Substitutions in a minibinder against a Nostoc AraC family regulator

The starting design is a helical minibinder of 74 residues, and the model finds no settled way for it to sit on its target, an AraC family transcriptional regulator from Nostoc sp. All structures and outcomes here are computed predictions, with nothing measured at the bench.

Target, possibly one domain of the protein: MKPDDRDRVYQARRILFKNINNPLSVVELAATVGINECYLQEGFRQLFGDTVFGCLRDYRMKEAQRLLSSENITIAGVAAAVGYASPTAFNAAFRKKFDISPKVYQIKMRGKSLV

Starting binder: MRFPTPEERREIIDIAERIKESRGSPERADLFEEAVRLIKSLGVTLNDFLSVVASRMGFKFAMELDEYFDEEYR

A model of the two together, with the target as the first chain:
């Protein structure tokens, strides 16, 4: 991968993660950083080990963990903040990724802070 | 993990559009099973499939499919 293309792929990830609740489409993102969609997807796989979609999904879940650990926020509030249309969809995705519900996770992380 | 060919992307979008139009239909589960078979036959990952859907039909719909596939495909 050319150095300029590598820099553009890193820029694309930064833009993607800046607005995770309403991201640009993959086509729009590629156009914004000045490479085609195919190169963008290949770059993401090479640099980050996943597709643009996969990286967004994983980052949403990591951001959800951060919000649950450090903010006084409802489960529904977290779901909205990370771009899930419903708390039900968010709960399912969170449990699948982490094997624990967002509510139980929140209680555990807040319990650690109070100890 | 590889970027699907133009023909593979067309097959992916065809089944995804049929799933979208099957809302409320009893055949919807069969269409998801067909999609699973397509993913396996093409030799692509679920993430490759969903990435094509996100690019052509939007992230919102791709996320809706991801939730369903996570329940059935695992």
């Amino acid at each position: 991968m050319k150095p300029d293309d590598r820099d553009r792929v890193y820029q694309a990830r930064r833009i993607l993660f800046k607005n995770i609740n309403n991201p640009l489409s993959v086509v729009e993102l590629a156009a914004t950083v000045g490479i085609n969609e195919c190169y963008l997807q290949e770059g993401f796989r090479q640099l980050f080990g996943d597709t643009v979609f996969g990286c967004l999904r994983d980052y949403r879940m990591k951001e959800a963990q951060r919000l649950l650990s450090s903010e006084n926020i409802t489960i529904a509030g977290v779901a909205a903040a990370v771009g899930y249309a419903s708390p039900t969809a968010f709960n399912a995705a969170f449990r699948k990724k982490f094997d624990i519900s967002p509510k139980v996770y929140q209680i555990k992380m807040r319990g650690k802070s109070l100890v | 993990m590889r970027f699907p060919t133009p023909e593979e992307r067309r097959e992916i979008i065809d089944i995804a559009e049929r799933i979208k139009e099957s809302r409320g239909s009893p055949e919807r589960a069969d269409l998801f099973e067909e999609a699973v078979r397509l993913i396996k036959s093409l030799g692509v990952t679920l993430n490759d499939f969903l990435s094509v859907v996100a690019s052509r039909m939007g992230f919102k719909f791709a996320m809706e499919l991801d939730e369903y596939f996570d329940e059935e495909y695992r």

Each round makes substitutions in the running best, initially the starting binder, and is judged against it. Only substitutions from a round that improves the prediction are carried forward.

Round 1 is A62G+M63A+E67R, and the binding outlook is likely negative. All three lie in the binder's helix 4, where two side chains shrink and a charge is reversed. Neither version docks reliably, so contacts cannot explain the loss.

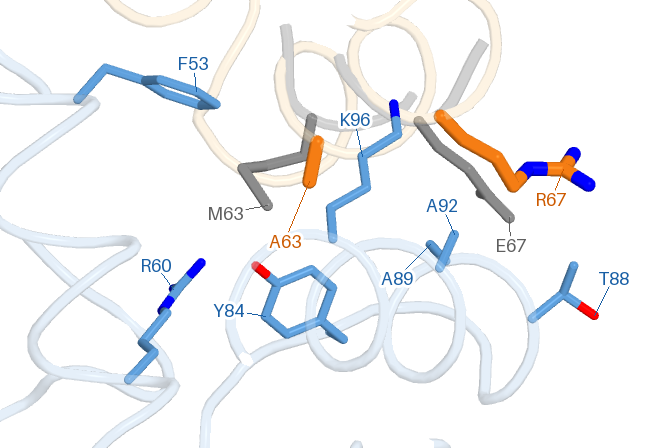
E67R and M63A, with old side chains in gray, new ones in orange, and target residues including Phe53, Tyr84 and Ala89 in blue. In every panel, a dashed line is a polar contact in that particular model; the text goes by what most predictions agree on, which may be fewer bonds.

Round 2 modifies the binder through F59L, and its predicted affinity holds steady. An aromatic ring in helix 4 gives way to a smaller hydrophobic side chain, and the binder's placement stays uncertain.

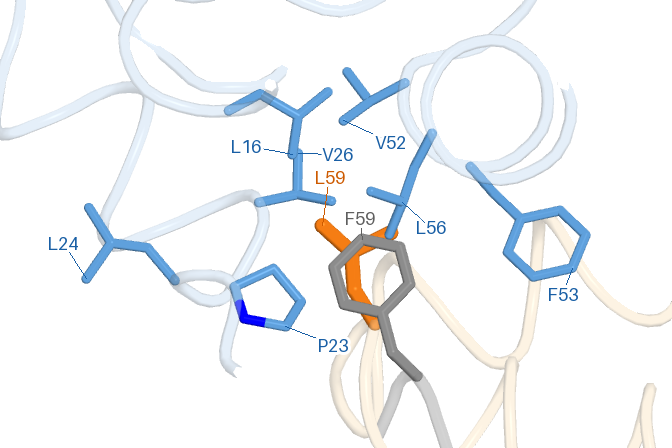
F59L with target residues including Leu16, Val26, Phe53 and Leu56.

Once P4A is introduced in round 3, the modelled interaction is essentially unaltered. Removing proline generally frees the backbone, here in the binder's N-terminal loop, but no definite interface emerges.

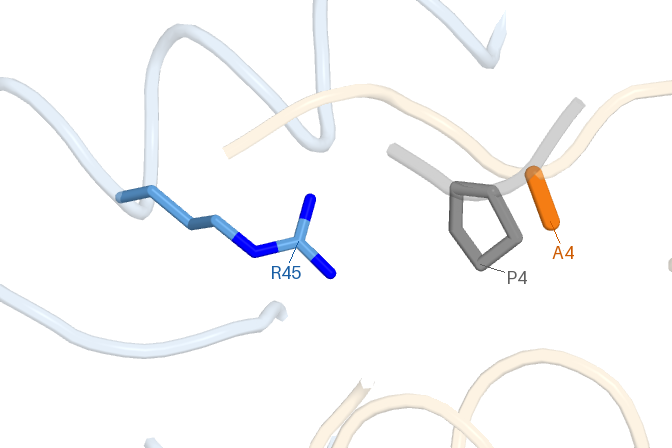
P4A with target Arg45.

With P4Q+N47W in round 4, the binder is predicted to hold the target less firmly. The loop gains a polar amide and helix 3 a bulky indole. There are no trustworthy contacts to show which is responsible.

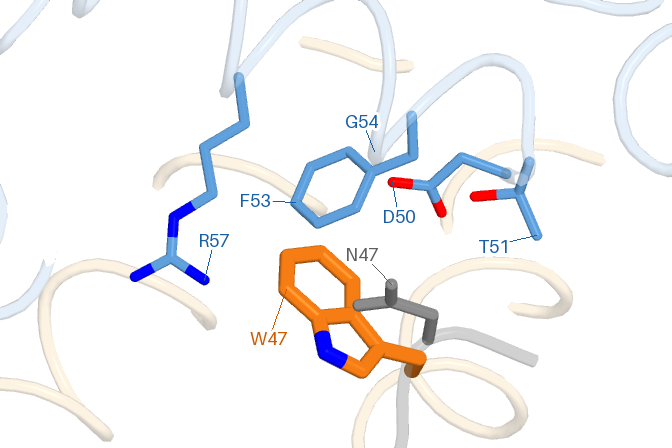
N47W with target residues including Asp50, Thr51 and Arg57.

Round 5 tries D48E+E71Y, which, from what the model says, likely has no effect on binding. Lengthening an acid in helix 3 and trading another for an aromatic ring in helix 4 leave the docking unresolved.

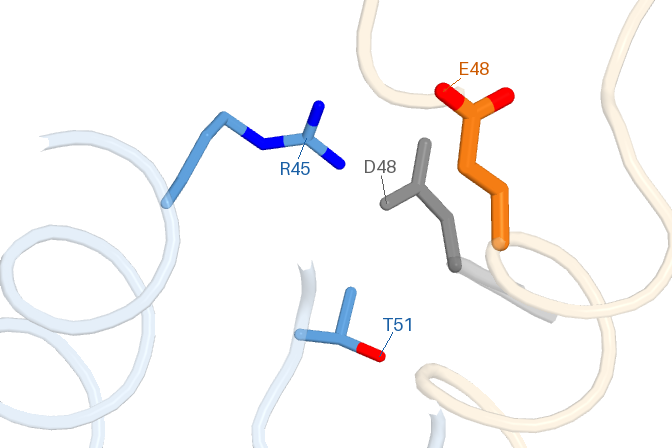
D48E with target Arg45 and Thr51.

The predicted outcome of F3E+P4Q in round 6 is no real change in binding. The binder's N-terminal loop becomes more polar, but the design still has no clear site on the target.

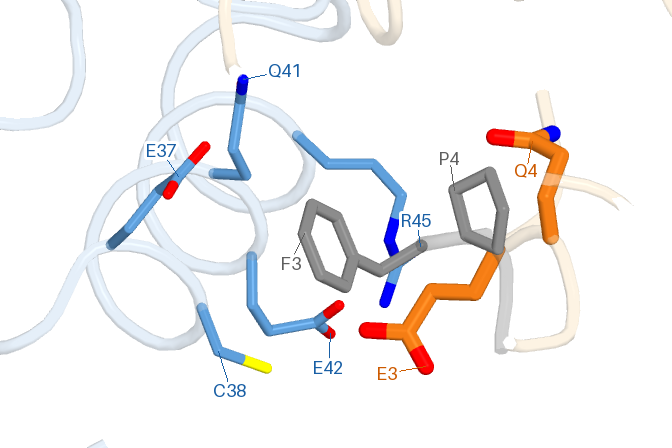
F3E and P4Q with target residues including Gln41, Glu42 and Arg45.

For E67S+R74G in round 7, the binding outlook is likely neutral. One charge goes from helix 4 and another from the binder's tail, without settling its position. The starting design remains the running best.

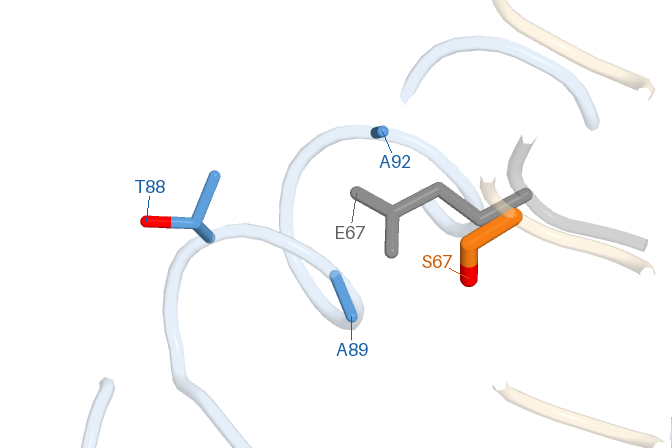
E67S with target Thr88, Ala89 and Ala92.

Round 8 changes the binder through S51N, and its predicted affinity rises. The complex now takes a well-defined shape. Binder Asn51, in helix 3, hydrogen bonds to target Gln41 and to the backbone of target Phe53, while resting against target Thr51 and Phe53. An amide reaches farther than a serine hydroxyl and has separate donor and acceptor groups, which plausibly lets it bridge these two parts of the target. S51N is carried forward.

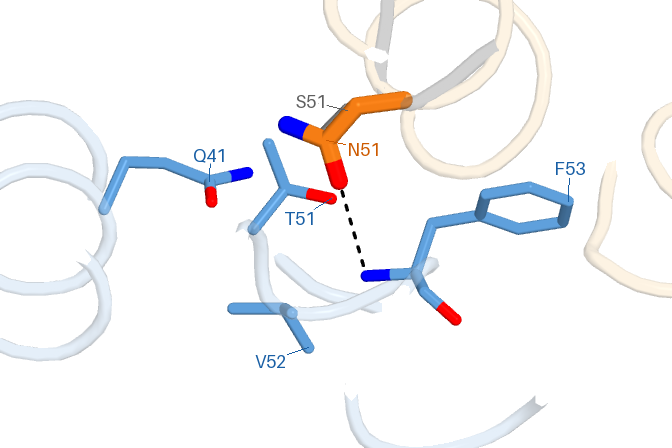
S51N with target Gln41, Thr51, Val52 and Phe53.

Once D30E+E67Q is introduced in round 9, the computed interaction strengthens. Binder position 30, in helix 2, has no lasting contact with the target in either form, and position 67 lies against target Ala89 both before and after. The contacts do not explain the gain, but both substitutions join the running best.

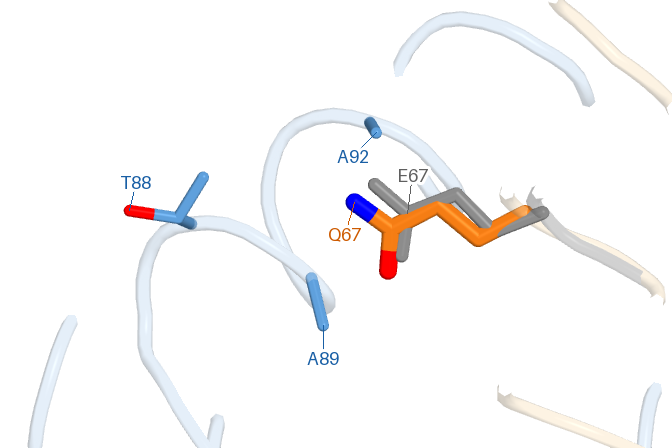
E67Q with target Thr88, Ala89 and Ala92.

With N51H+M63L in round 10, the binder is expected to hold the target far less firmly. It no longer docks convincingly. Binder Asn51 had supplied the bridging hydrogen bonds, and binder Met63 had lain against target Phe53, Arg57 and Tyr84. An imidazole may not reproduce the amide's geometry, and branched leucine may fit less well than methionine. The two effects cannot be separated, and both substitutions are dropped.

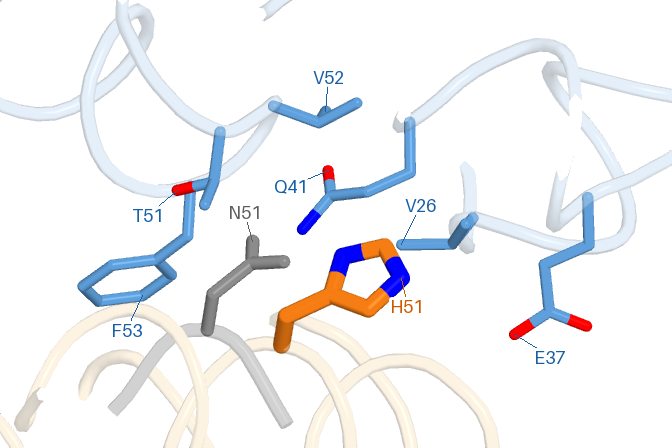
N51H with target residues including Glu37, Gln41, Thr51 and Phe53.

Round 11 brings F59M+M63D, which the model says likely diminishes binding. Binder Phe59 had covered target Pro23, Ser25, Val26, Val52, Phe53 and Leu56, and methionine loses the valines. Binder Asp63 forms a salt bridge with target Arg60 but gives up target Phe53, Arg57 and Tyr84. Elsewhere, binder Gln67 picks up target Tyr84, while binder Phe3, Ala54 and Asp70 lose packing. The ion pair apparently does not repay the lost nonpolar contact, and the running best stands.

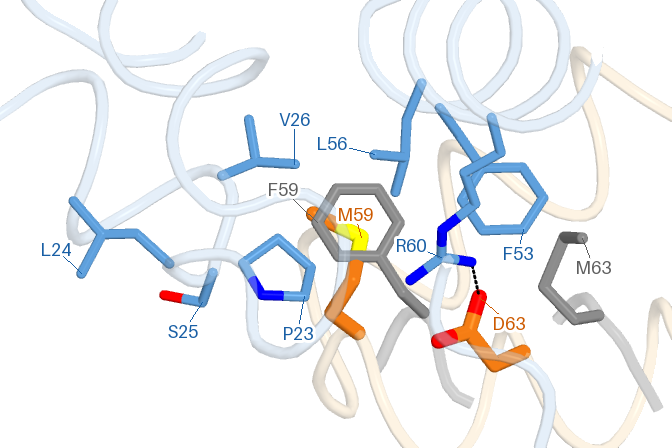
F59M and M63D with target residues including Val26, Phe53, Leu56 and Arg60.

The outcome of M1E+N47K+M63E in round 12 is a large predicted loss of binding, and the defined interface disappears. Binder Met1 had rested on target Arg45, Asp50 and Thr51, and binder Asn47 had hydrogen bonded to target Asp50, Thr51 and Arg57. Lysine's charged tip cannot accept hydrogen bonds and might be repelled by that last arginine. Two methionines also become acids, however, so the cause is uncertain. Nothing is kept.

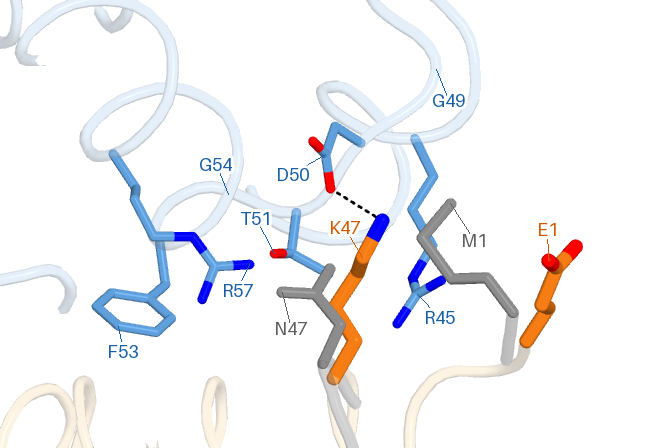
N47K and M1E with target residues including Arg45, Asp50, Thr51 and Arg57.

For F3V+N51S+A54G in round 13, the predicted binding outlook is strongly negative. The binder again has no reliable placement. Binder Phe3 had touched target Cys38 and Gln41, and binder Ala54 had touched target Phe53. Reversing round 8 is a natural suspect, although the other two substitutions also trim contacting side chains, and glycine tends to loosen a helix. The set is discarded.

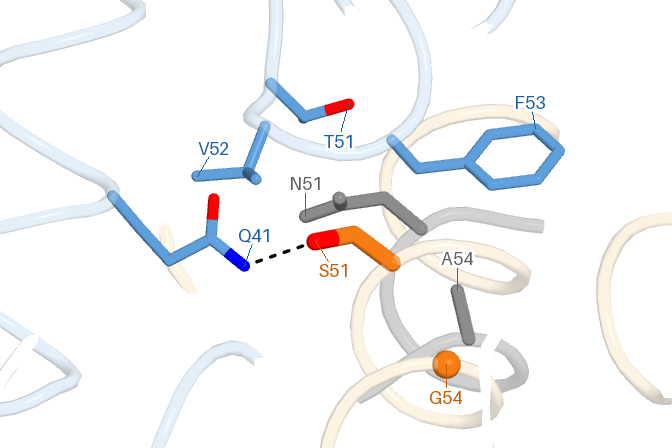
N51S and A54G with target Gln41, Thr51, Val52 and Phe53.

Round 14 alters the binder through N47Y+N51H+R74Y, and its computed affinity falls sharply. Binder Arg74 had no steady partner, so the loss of a clear docking position more likely comes from replacing both hydrogen-bonding asparagines in helix 3 with larger rings. The running best is unchanged.

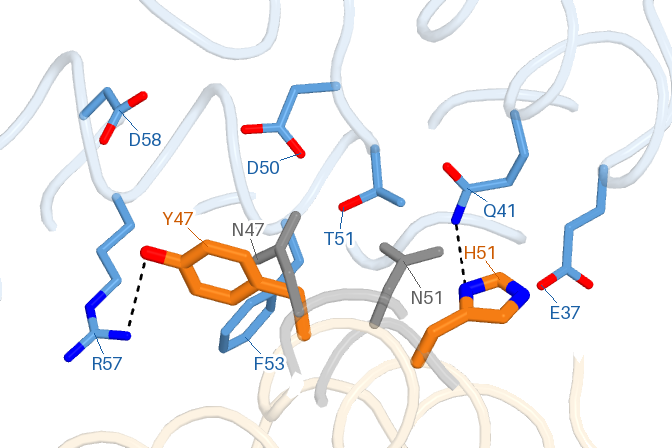
N47Y and N51H with target residues including Gln41, Asp50, Thr51 and Arg57.

Once M63F+Q67E+D70L is introduced in round 15, the modelled interaction strengthens greatly. Binder Phe63 keeps methionine's contacts with target Phe53, Arg57 and Tyr84 and adds target Leu56 and Arg60. Binder Leu70 gives up aspartate's salt bridge to target Lys96, but still leans on that lysine and now reaches target Ala92 and Ala93. Binder position 67 returns to glutamate, still beside target Ala89, and binder Phe3 slips off target Cys38.

Broader nonpolar coverage by helix 4 is the likely explanation, since the long stems of arginine and lysine offer packing surface much as the neighbouring alanines do. No single substitution can be credited, and all three are carried forward.

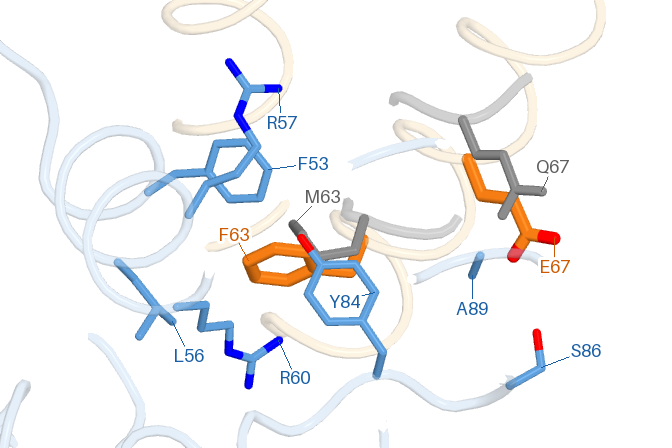
M63F and Q67E with target residues including Phe53, Leu56, Arg60, Tyr84 and Ala89.

With L50K+F63Y+L70I in round 16, the binder's predicted hold is much weaker, and the model can no longer place it with confidence. Lysine puts a charge where binder Leu50 met target Phe53, tyrosine adds a hydroxyl to a closely surrounded ring, and isoleucine brings branching next to the helix backbone. Any of these could disturb the fit, and none is retained.

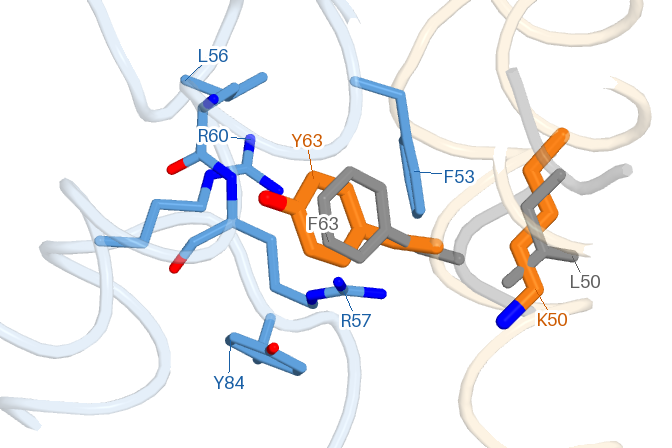
F63Y and L50K with target Phe53, Leu56, Arg57, Arg60 and Tyr84.

Round 17 tries L46E+S55V, which according to the model likely enhances binding. In helix 3, binder Leu46 had no consistent contact, whereas Glu46 forms a salt bridge with target Lys96. Binder Val55 trades serine's hydrogen bonds to target Glu37 and Gln41 for nonpolar contact with target Val26. Binder Phe3 gains target Glu42 and Arg45, binder Phe59 gains contact with target Val52, and binder Asp66 loses its salt bridge to target Arg57. The new ion pair, the added packing or both may account for the improvement, and both substitutions are kept.

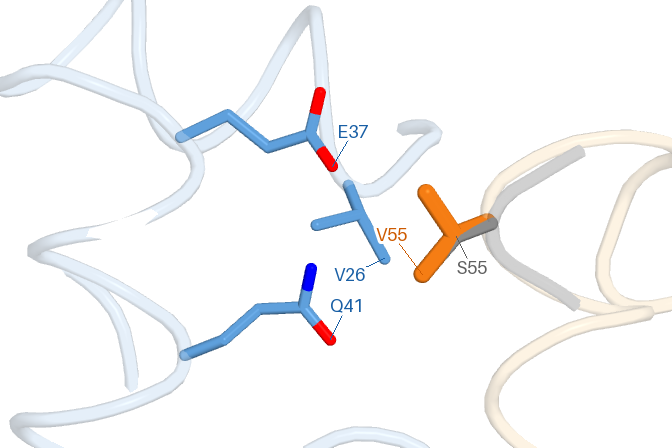
S55V with target Val26, Glu37 and Gln41.

The outcome of M1I+L50Y+F59Q in round 18 is a large loss of predicted binding, although the binder stays docked. Binder Gln59 hydrogen bonds to the backbone of target Leu24 and touches target Ser25, but abandons the hydrophobic patch that phenylalanine covered. Binder Tyr50 still meets target Phe53, while binder Ile1 keeps target Arg45 and exchanges target Asp50 and Thr51 for Gln46. Despite some new contacts elsewhere, binder Asn47, Ala54 and Phe63 lose their links to target Thr51, Phe53 and Tyr84, respectively. Uncovering the patch seems the likeliest cause, though it is not tested alone. The running best stands.

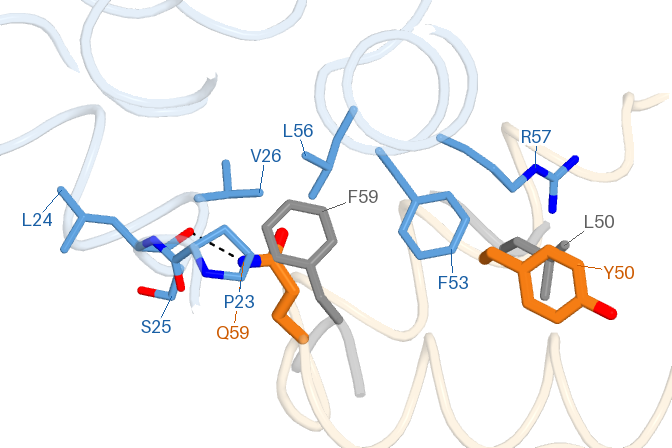
F59Q and L50Y with target residues including Leu24, Ser25, Val26 and Phe53.

For D48E in round 19, the binding outlook is likely neutral. Binder Asp48, in helix 3, only grazes target Thr51, and glutamate makes no persistent contact. This suggests a peripheral position, and the substitution is not adopted.

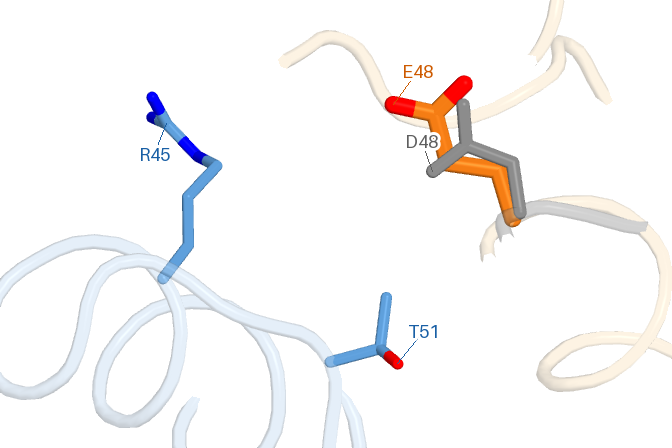
D48E with target Arg45 and Thr51.

The overall best is the design from round 17, which carries D30E+L46E+S51N+S55V+M63F+D70L. It has a confidently modelled interface and is predicted to bind far better than the start.

Final binder: MRFPTPEERREIIDIAERIKESRGSPERAELFEEAVRLIKSLGVTENDFLNVVAVRMGFKFAFELDEYFLEEYR

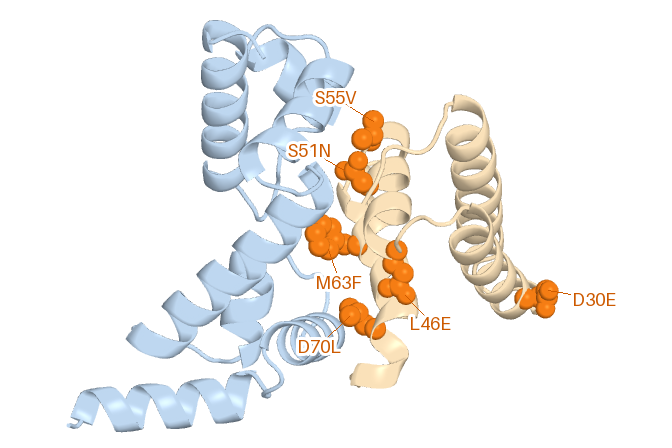
The whole final complex, with the target in pale blue, the binder in pale orange and the side chains that differ from the start as orange spheres.

The predictions favor a binder that surrounds target Phe53 with nonpolar side chains from helices 3 and 4. Binder Leu50, Ala54 and Ala62 all touch that residue, as do two phenylalanines. Binder Phe59 extends over target Leu16, Val26, Val52 and Leu56, while binder Phe63 extends toward target Arg57, Arg60 and Tyr84. Beside this core, the predictions favor compact amides at binder positions 47 and 51 for hydrogen bonding. Asn51 has the clearest support, being the only substitution that improves the prediction when made alone.

Around the edges, the favored design has a small hydrophobic residue at binder position 55 facing target Val26, leucine at 70 facing target Ala92 and Ala93, and an acid at 46 pairing with target Lys96. Each arrives with other substitutions, so its individual value is less certain. Binder position 48 accepts either acid, and position 67 makes the same contact as glutamate or glutamine.

The predictions argue against replacing the binder's Asn47 or Asn51 with rings, putting lysine at 47 or 50, or returning 51 to serine. They also disfavor polar or charged groups at 59 and 63, with even tyrosine at 63 appearing in a much poorer design. Most of these warnings come from combined substitutions. A new salt bridge or hydrogen bond is no guarantee of progress either: the designs that gain one at binder position 59 or 63 while giving up hydrophobic coverage are both predicted to bind less well.